Biochemist: How does a nanobody grip a helical surface where charged side chains, which favor water, sit among leucines and isoleucines? That is the problem at this site on the DNA mismatch repair protein MutL from Aquifex aeolicus.

The target sequence is MKPTYEILGQMDETFILVKDSEYLYFVDQHLLEERINYEKLKDENLACRISVKAGQKLSEEKIRELIKTWRNLENPHVCPHGRPIYYKIPLREIYEKVGRNY

The starting nanobody, numbered sequentially along its chain, is QVQLVESGGGLVQAGGSLRLSCTASGRTFSILSIAWFRQAPGKERDRVSAISLISGGTWYHDSVKGRFTISRDNAKNTVYLQMNSLKPEDTAVYYCAAILLASGKYSGKYDYWGQGTQVTVSS

Folding the sequences together gives this model.
């Protein structure tokens, strides 16, 4: 993710939506938390058990801290079980689909 | 910076109940999770329960599972440990501890600790 980014919000208490100059990211809160807990605790069972369900609505400050932490992970791409933490769509693709230049 | 303050400890008869509280202050948005630890004299400090401040997911050590319940009240920045069916072996100083989201080192260590609260379970 580019150094300059914008947090667009939280969707379905499950995803954090973030964009930079090139991509729109859908970041899964559970898989992100699972990776954070794994890296900090070095215990896959504890990390998995404590990260079992979707969080409640998160404050804007908490969301900012989560995304900041995501950028600094050893592995920001997959959870400890191998599932992708995020999905990304090129902004150029979005614009092209609606007939606009990006 | 985060401060943690425990309360609710005391003397109770075996089979009784206590509820411990851990109130956080300062930059509470930065906390990933809070755990309760306990330490009896001459023993190592053991984690007994933990709760995520992201998802609300919980974890329990096998020795307390079914007897202890961890919960949170986000409005009060407080985590509770409800301890039921207490046994003399639960006698210890109980500590709450926090791990931060953005700590610079991934060492398995908790970043902040409370001062502890004594729990004594008599026969």
């Amino acid at each position: 993710m580019k150094p300059t980014y914008e947090i667009l919000g939280q969707m379905d208490e499950t995803f954090i939506l973030v964009k930079d100059s090139e991509y729109l990211y859908f970041v899964d809160q559970h898989l992100l938390e699972e990776r954070i807990n794994y890296e900090k605790l070095k215990d896959e069972n504890l990390a998995c058990r404590i990260s079992v369900k979707a969080g409640q609505k998160l404050s804007e400050e908490k969301i900012r801290e989560l995304i900041k932490t995501w950028r600094n992970l050893e592995n920001p791409h997959v959870c400890p079980h191998g599932r992708p933490i995020y999905y990304k769509i090129p902004l150029r693709e979005i614009y092209e689909k609606v007939g606009r230049n990006y | 910076q985060v401060q943690l303050v425990e309360s609710g400890g005391g003397l109770v008869q075996a089979g009784g109940s206590l509820r411990l509280s851990c109130t956080a202050s300062g930059r509470t948005f930065s906390i990933l999770s809070i755990a309760w630890f306990r330490q009896a004299p001459g023993k190592e400090r053991d984690r007994v329960s933990a709760i995520s401040l992201i998802s609300g997911g919980t974890w329990y050590h096998d020795s307390v599972k079914g007897r202890f319940t961890i919960s949170r009240d986000n409005a009060k920045n407080t985590v509770y440990l409800q301890m039921n069916s207490l046994k003399p072996e639960d006698t210890a100083v109980y500590y709450c501890a926090a791990i931060l989201l953005a700590s610079g080192k991934y060492s398995g260590k908790y970043d902040y600790w409370g001062q502890g609260t004594q729990v004594t379970v008599s026969s």

Structural biologist: It has to cover the greasy groups while leaving the charges with partners. All structures and outcomes here are computed, not measured.

Biochemist: What happens with S52→N, T58→Q and S103→Q in the binder?

Structural biologist: In CDR2, S52 hydrogen-bonds to target E33 and rests against I50, while T58 grazes target R49 and I50. CDR3's S103 hydrogen-bonds to target K40. The mutant is inferior to the starting design by the score. It has no reliable placement, perhaps because the longer amides overshoot where small hydroxyls fit.

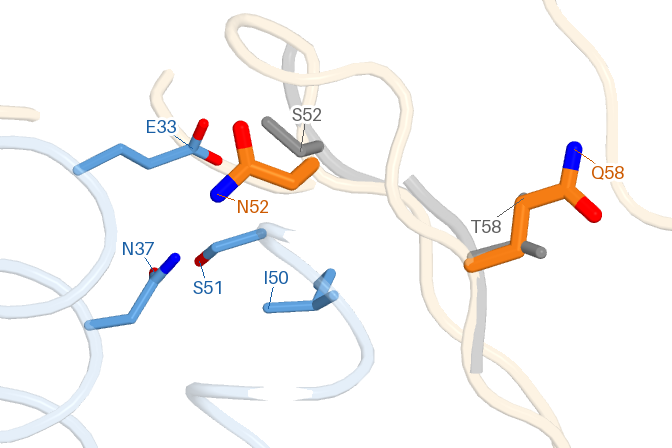
S52→N and T58→Q overlaid on the earlier pose near target E33 and I50, with old side chains gray, new ones orange and target residues blue. Throughout, dashed lines are the polar contacts of just the one model drawn; the text follows the consensus of the predictions, so the two can differ.

Biochemist: And L101→M, A102→S and Y106→W, all in CDR3?

Structural biologist: L101 lies against target I36, E65 and L66, A102 skims target E65 and T69, and Y106 meets target E39 and K40. This mutant outperforms the start in silico and becomes the best design so far. M101 covers target E65, L66 and T69, S102 makes little contact, and W106 leans on target K40. Framework R47 gains a salt bridge to target D43, but no single substitution can take the credit.

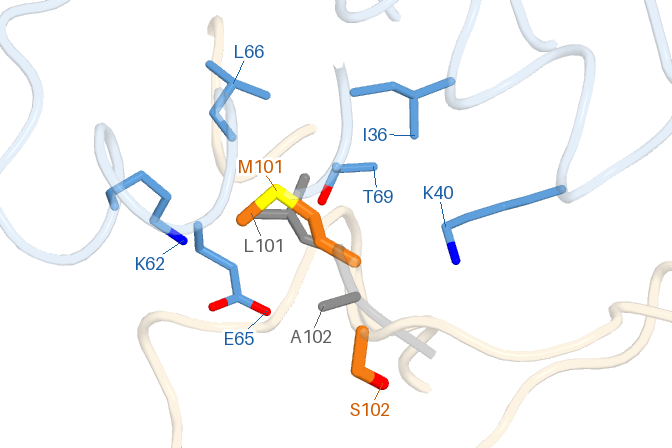
L101→M and A102→S beside target I36, E65, L66 and T69.

Biochemist: What about F29→D with S55→H?

Structural biologist: CDR1's F29 touches target E61, and its backbone bonds to target K62. CDR2's S55 hydrogen-bonds to target E33 and the I50 backbone. The mutant is far more likely to bind, by the model, so both substitutions stay. D29 keeps the old contacts, while H55 bonds to target Q29 and E33 and reaches H30 and Q56. The imidazole may suit this polar patch, though aspartate near a lysine could also contribute.

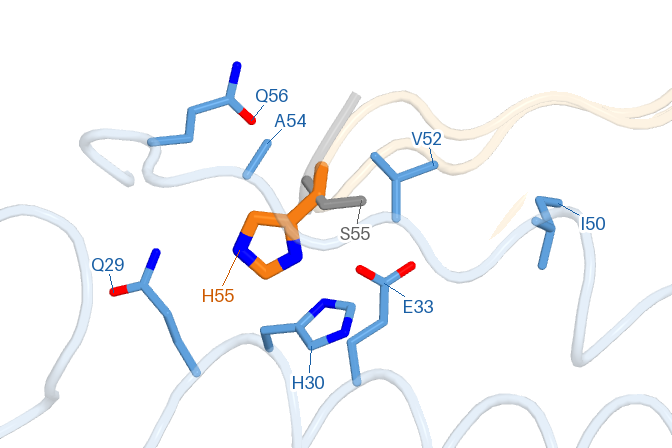
S55→H among target Q29, H30, E33 and Q56.

Biochemist: How do S30→R and L32→I fare in CDR1?

Structural biologist: S30 sits against target E65, and L32 against target I36, K40 and L41. They are expected to hurt badly. The model cannot place this mutant with confidence; arginine's bulk or isoleucine's branch near the backbone may spoil the fit.

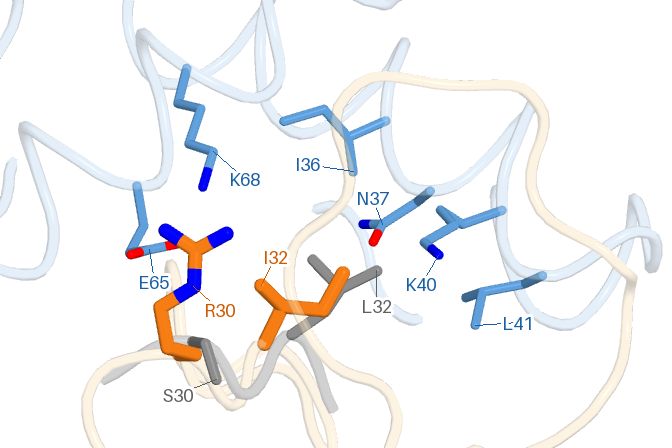
L32→I and S30→R on the earlier pose, near target I36, K40, L41 and E65.

Biochemist: Suppose we take R27→K, L53→A and M101→L.

Structural biologist: CDR1's R27 forms a salt bridge with target E65, CDR2's L53 only brushes target K62, and M101 covers target E65, L66 and T69. The mutant is superior by the score and becomes the best design so far. K27 has no lasting contact and A53 remains peripheral, but the restored L101 adds target I36. That nonpolar contact may outweigh the lost salt bridge, although it isn't isolated.

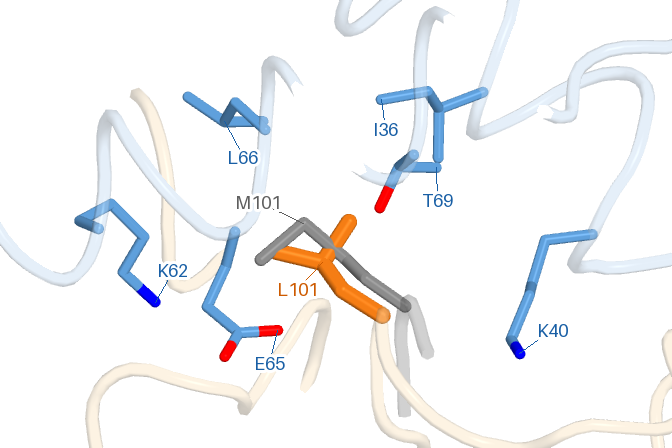
M101→L beside target I36, E65, L66 and T69.

Biochemist: What does K109→E do alone?

Structural biologist: K109, in CDR3, has no persistent contact with the target. The substitution is expected to help, and it is carried forward. E109 has no such contact either, but binder L101 gains a backbone bond to target K40 and S102 one to target T69, while other CDR3 contacts fade. The reversed charge may act at a distance or shift the loop; direct contacts don't explain it.

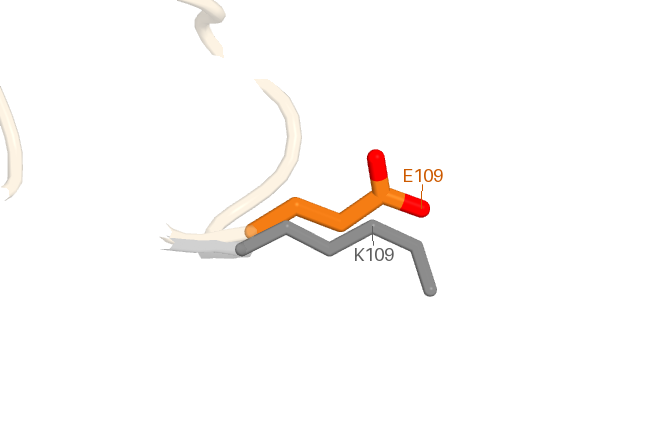
K109→E, with no target residue close enough to draw.

Biochemist: What of I31→D, I99→D and G104→Y?

Structural biologist: I31's backbone bonds to target K62 from CDR1. In CDR3, I99 rests on target L41 and G104 grazes target K40. The mutant underperforms severely in silico, with no trustworthy pose. A carboxylate against leucine would plausibly be costly, but either other substitution could share the blame.

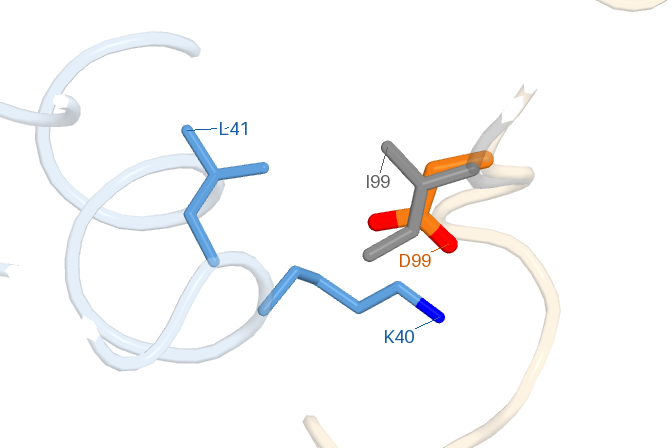
I99→D on the earlier pose, beside target K40 and L41.

Biochemist: Suppose D29→F, W106→Y and E109→K restore those starting residues.

Structural biologist: By now D29 hydrogen-bonds to target S59 and touches E61 and K62. W106 spans target K40, T69, N72 and L73, and E109 remains out of contact. By the model, this mutant is much less likely to bind than the best design so far. Its placement is uncertain, suggesting that the present interface depends on at least one of the replaced residues.

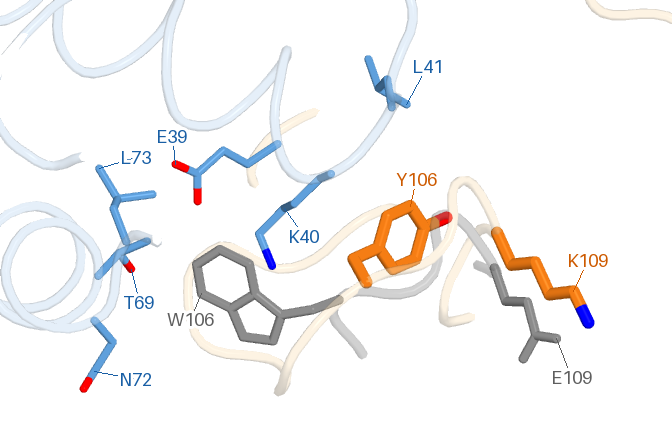
W106→Y and E109→K, with target K40, T69, N72 and L73.

Biochemist: And D29→K, I31→M and T58→V?

Structural biologist: D29 bonds to target S59, both it and I31 offer backbone bonds to target K62, and T58 skims target R49 and I50. The mutant is far inferior by the score. Those backbone bonds survive and V58 stays marginal, but K29 loses the bond to target S59. Setting a positive charge beside target K62 may add to the cost.

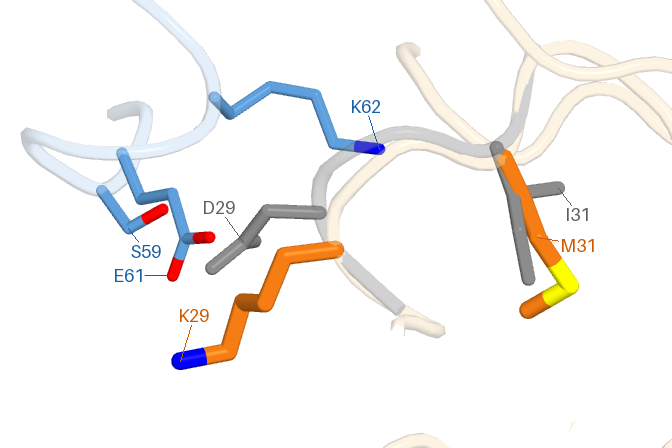
D29→K and I31→M near target S59, E61 and K62.

Biochemist: How about L32→F with S52→T?

Structural biologist: L32 touches target I36 and K40, and S52 bonds to target E33 beside I50. A large setback is expected from this pair. F32 leaves target K40 for E33, I36 and N37, while T52 keeps its hydrogen bond but loses target I50. Binder W59 also loses its bond to target N45, so the added bulk may displace neighbors.

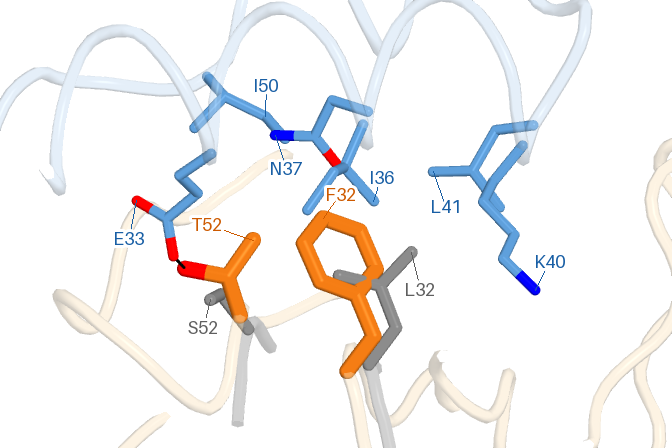
L32→F and S52→T among target E33, I36, N37 and I50.

Biochemist: What if S52→N comes with G108→N?

Structural biologist: S52 holds target E33, and CDR3's G108 makes a backbone-to-backbone hydrogen bond with target K40. In silico, the mutant underperforms by a wide margin. No convincing pose emerges. Every mutant altering S52 has lost ground, hinting at tight space, but none changes it alone, and position 108 may need glycine's flexibility.

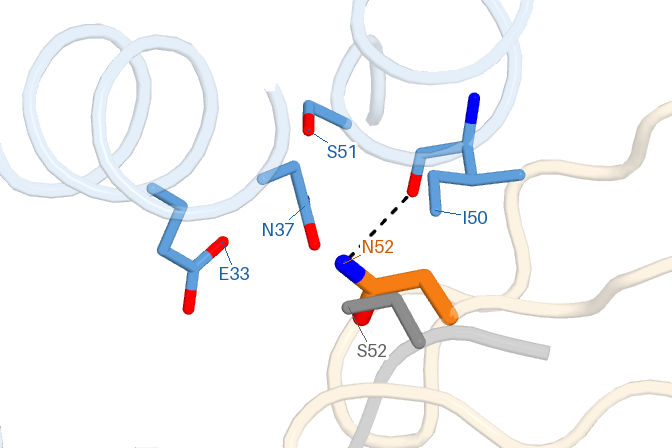
S52→N near target E33, N37 and I50.

Biochemist: Consider L32→V, S33→A and I54→T.

Structural biologist: L32 covers target I36 and K40, and neighboring S33 hardly reaches target I50. CDR2's I54 lies against target E33, K62 and L66. The model makes this mutant far less likely to bind and finds no dependable placement. Shortening leucine and making position 54 polar probably weaken the nonpolar contact.

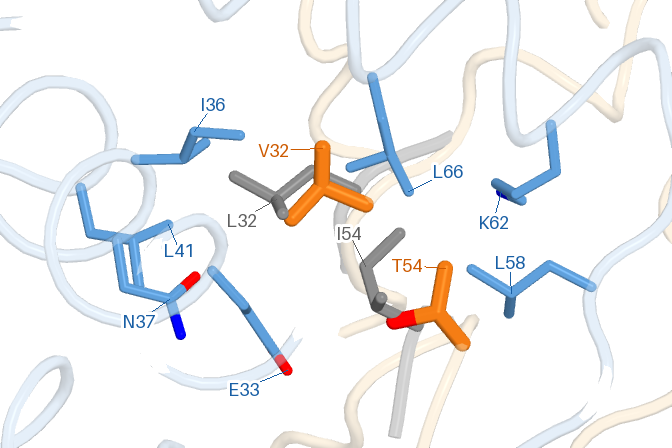
I54→T and L32→V on the earlier pose, near target E33, I36, K62 and L66.

Biochemist: What comes of G57→I, W59→S and L100→F?

Structural biologist: In CDR2, G57 brushes target I50 and V52, while W59 bonds to target N45 and lies over L46 and R49. CDR3's L100 bonds to target K40 through its backbone. By the score, the mutant is greatly inferior, and its pose is unresolved. Serine cannot replace an indole's broad surface, and isoleucine may crowd the space glycine leaves.

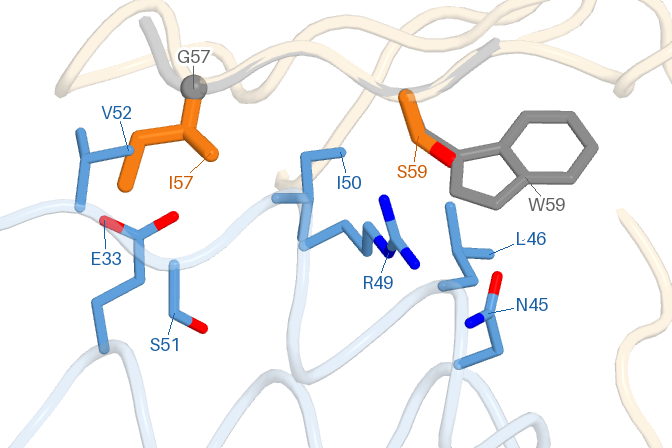
W59→S and G57→I on the earlier pose, near target N45, L46, R49 and I50.

Biochemist: And W106→I by itself?

Structural biologist: W106 stretches across target K40, T69, N72 and L73. The substitution is expected to hurt. I106 makes no sustained contact, and binder L100 and S102 lose their backbone bonds to target K40 and T69. Hydrophobicity alone seems insufficient; the broad ring probably bridges these residues and steadies CDR3.

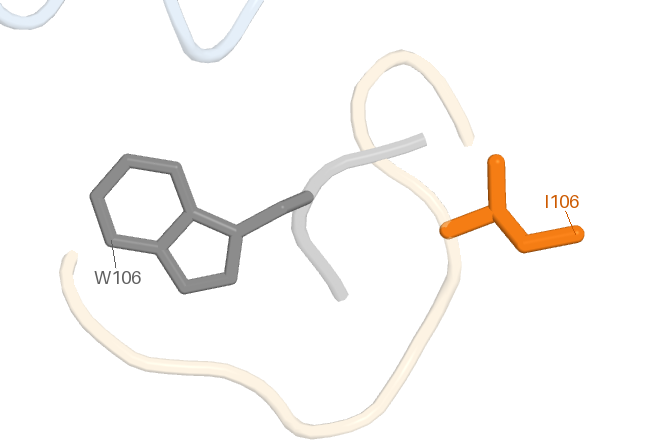
W106→I, with the old binder laid onto the new pose and no target residue close enough to draw.

Biochemist: What about T28→S and S102→G?

Structural biologist: CDR1's T28 grazes target K62. S102 rests against target K68 and T69, with a backbone bond to the latter. This mutant underperforms in silico. S28 stays peripheral, and G102 keeps the bond but loses the packing. Glycine may also loosen the loop, since binder L101 and K105 lose backbone bonds to target K40.

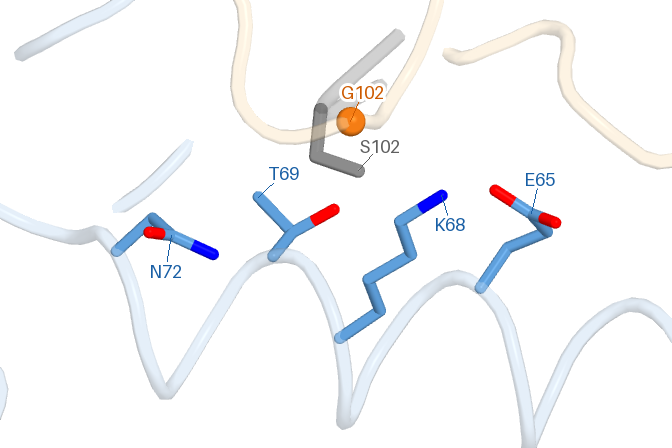
S102→G beside target K68 and T69.

Biochemist: How does I54→K fare?

Structural biologist: I54 nestles against target L66, between the charged E33 and K62. The lysine mutant is much less likely to bind, by the model, which cannot settle on a pose. Although target E33 might seem a partner, the charge would probably be buried near L66 and repelled by K62.

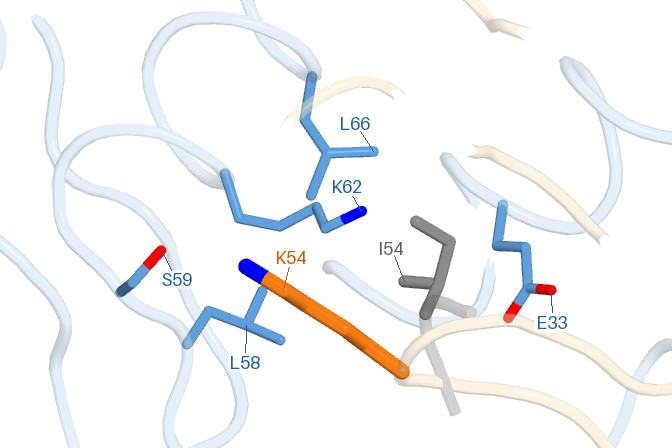
I54→K on the earlier pose, among target E33, K62 and L66.

Biochemist: And S102→A?

Structural biologist: S102 touches target K68 and bonds to T69 through its backbone. The mutant is about level by the score, so serine stays. A102 preserves these contacts, suggesting that the hydroxyl is dispensable and a small side chain is enough.

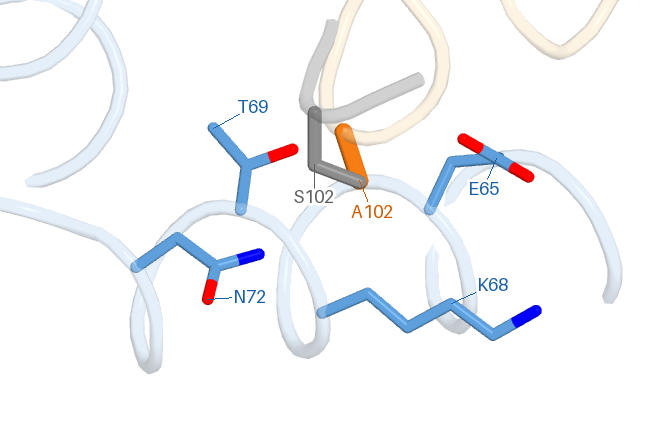
S102→A beside target K68 and T69.

Biochemist: What happens with I54→V and L100→F?

Structural biologist: I54 contacts target E33, K62 and L66, and L100's backbone bonds to target K40. The pair is expected to make little difference and isn't carried forward. V54 still meets target E33 and L66, and F100 keeps the backbone bond. Both seem tolerated, which shifts suspicion for the earlier F100 mutant toward G57→I or W59→S.

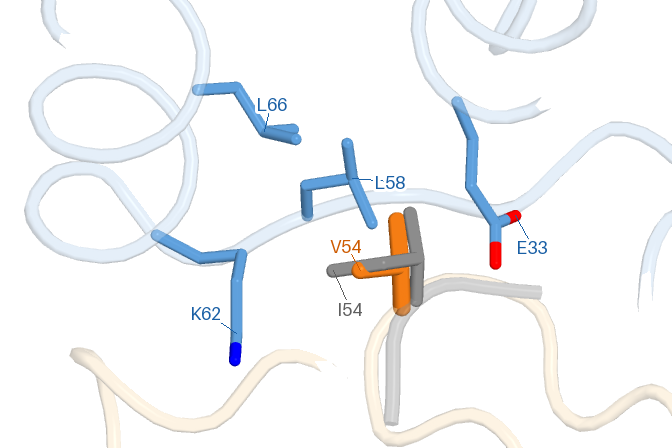
I54→V near target E33, K62 and L66.

Biochemist: What about A50→E, T58→S and L101→P?

Structural biologist: In CDR2, A50 skims target L46 and I50, and T58 skims target R49 and I50. L101 covers target I36, E65, L66 and T69, with a backbone bond to K40. The mutant underperforms heavily in silico and lacks a credible pose. Proline could distort CDR3 and sacrifice leucine's reach, while glutamate would put a charge by nonpolar residues.

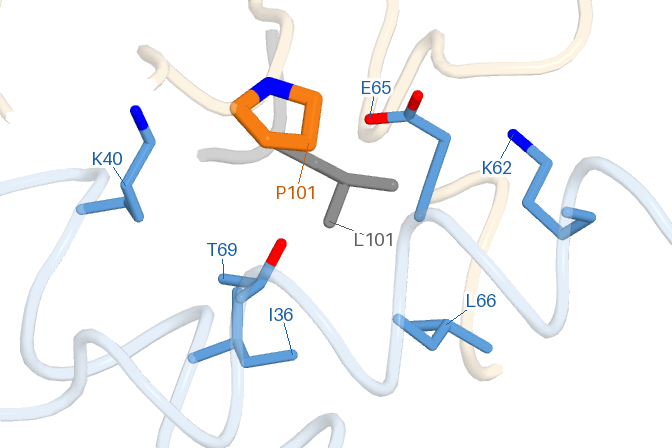
L101→P on the earlier pose, near target I36, K40, L66 and T69.

Biochemist: Which design is best overall?

Structural biologist: The one carrying R27→K, F29→D, L53→A, S55→H, A102→S, Y106→W and K109→E. It is far more likely to bind than the start, by the model, and its predicted interface is confident.

Its sequence is QVQLVESGGGLVQAGGSLRLSCTASGKTDSILSIAWFRQAPGKERDRVSAISAIHGGTWYHDSVKGRFTISRDNAKNTVYLQMNSLKPEDTAVYYCAAILLSSGKWSGEYDYWGQGTQVTVSS

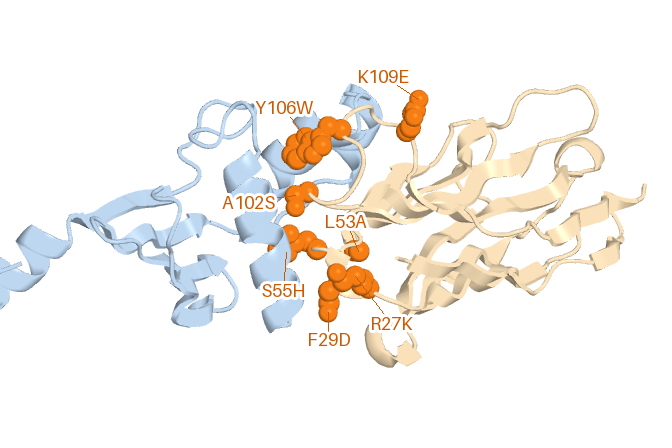
The whole final complex, with the target pale blue, the binder pale orange and side chains that differ from the start as orange spheres.

Biochemist: So what does this target want from a binder?

Structural biologist: The predictions favor nonpolar side chains at the center: binder L32 and L101 over target I36, I99 against target L41, and isoleucine or valine at 54 against target L66. Tryptophans flank them, W59 over target L46 and R49 and W106 across target K40 to L73.

For polar partners, they favor binder S52 and H55 at target E33, and D29 near target S59 and K62, with framework R47 pairing with target D43. CDR3 should keep its backbone bonds to target K40 and T69, with serine or alanine at 102, and glutamate is preferred to lysine at 109.

They argue most directly against lysine at binder position 54 and isoleucine at 106. More tentatively, because those substitutions came in groups, they disfavor reshaping L32, enlarging S52, shrinking W59, and putting lysine at 29, aspartate at 99, proline at 101 or glycine at 102.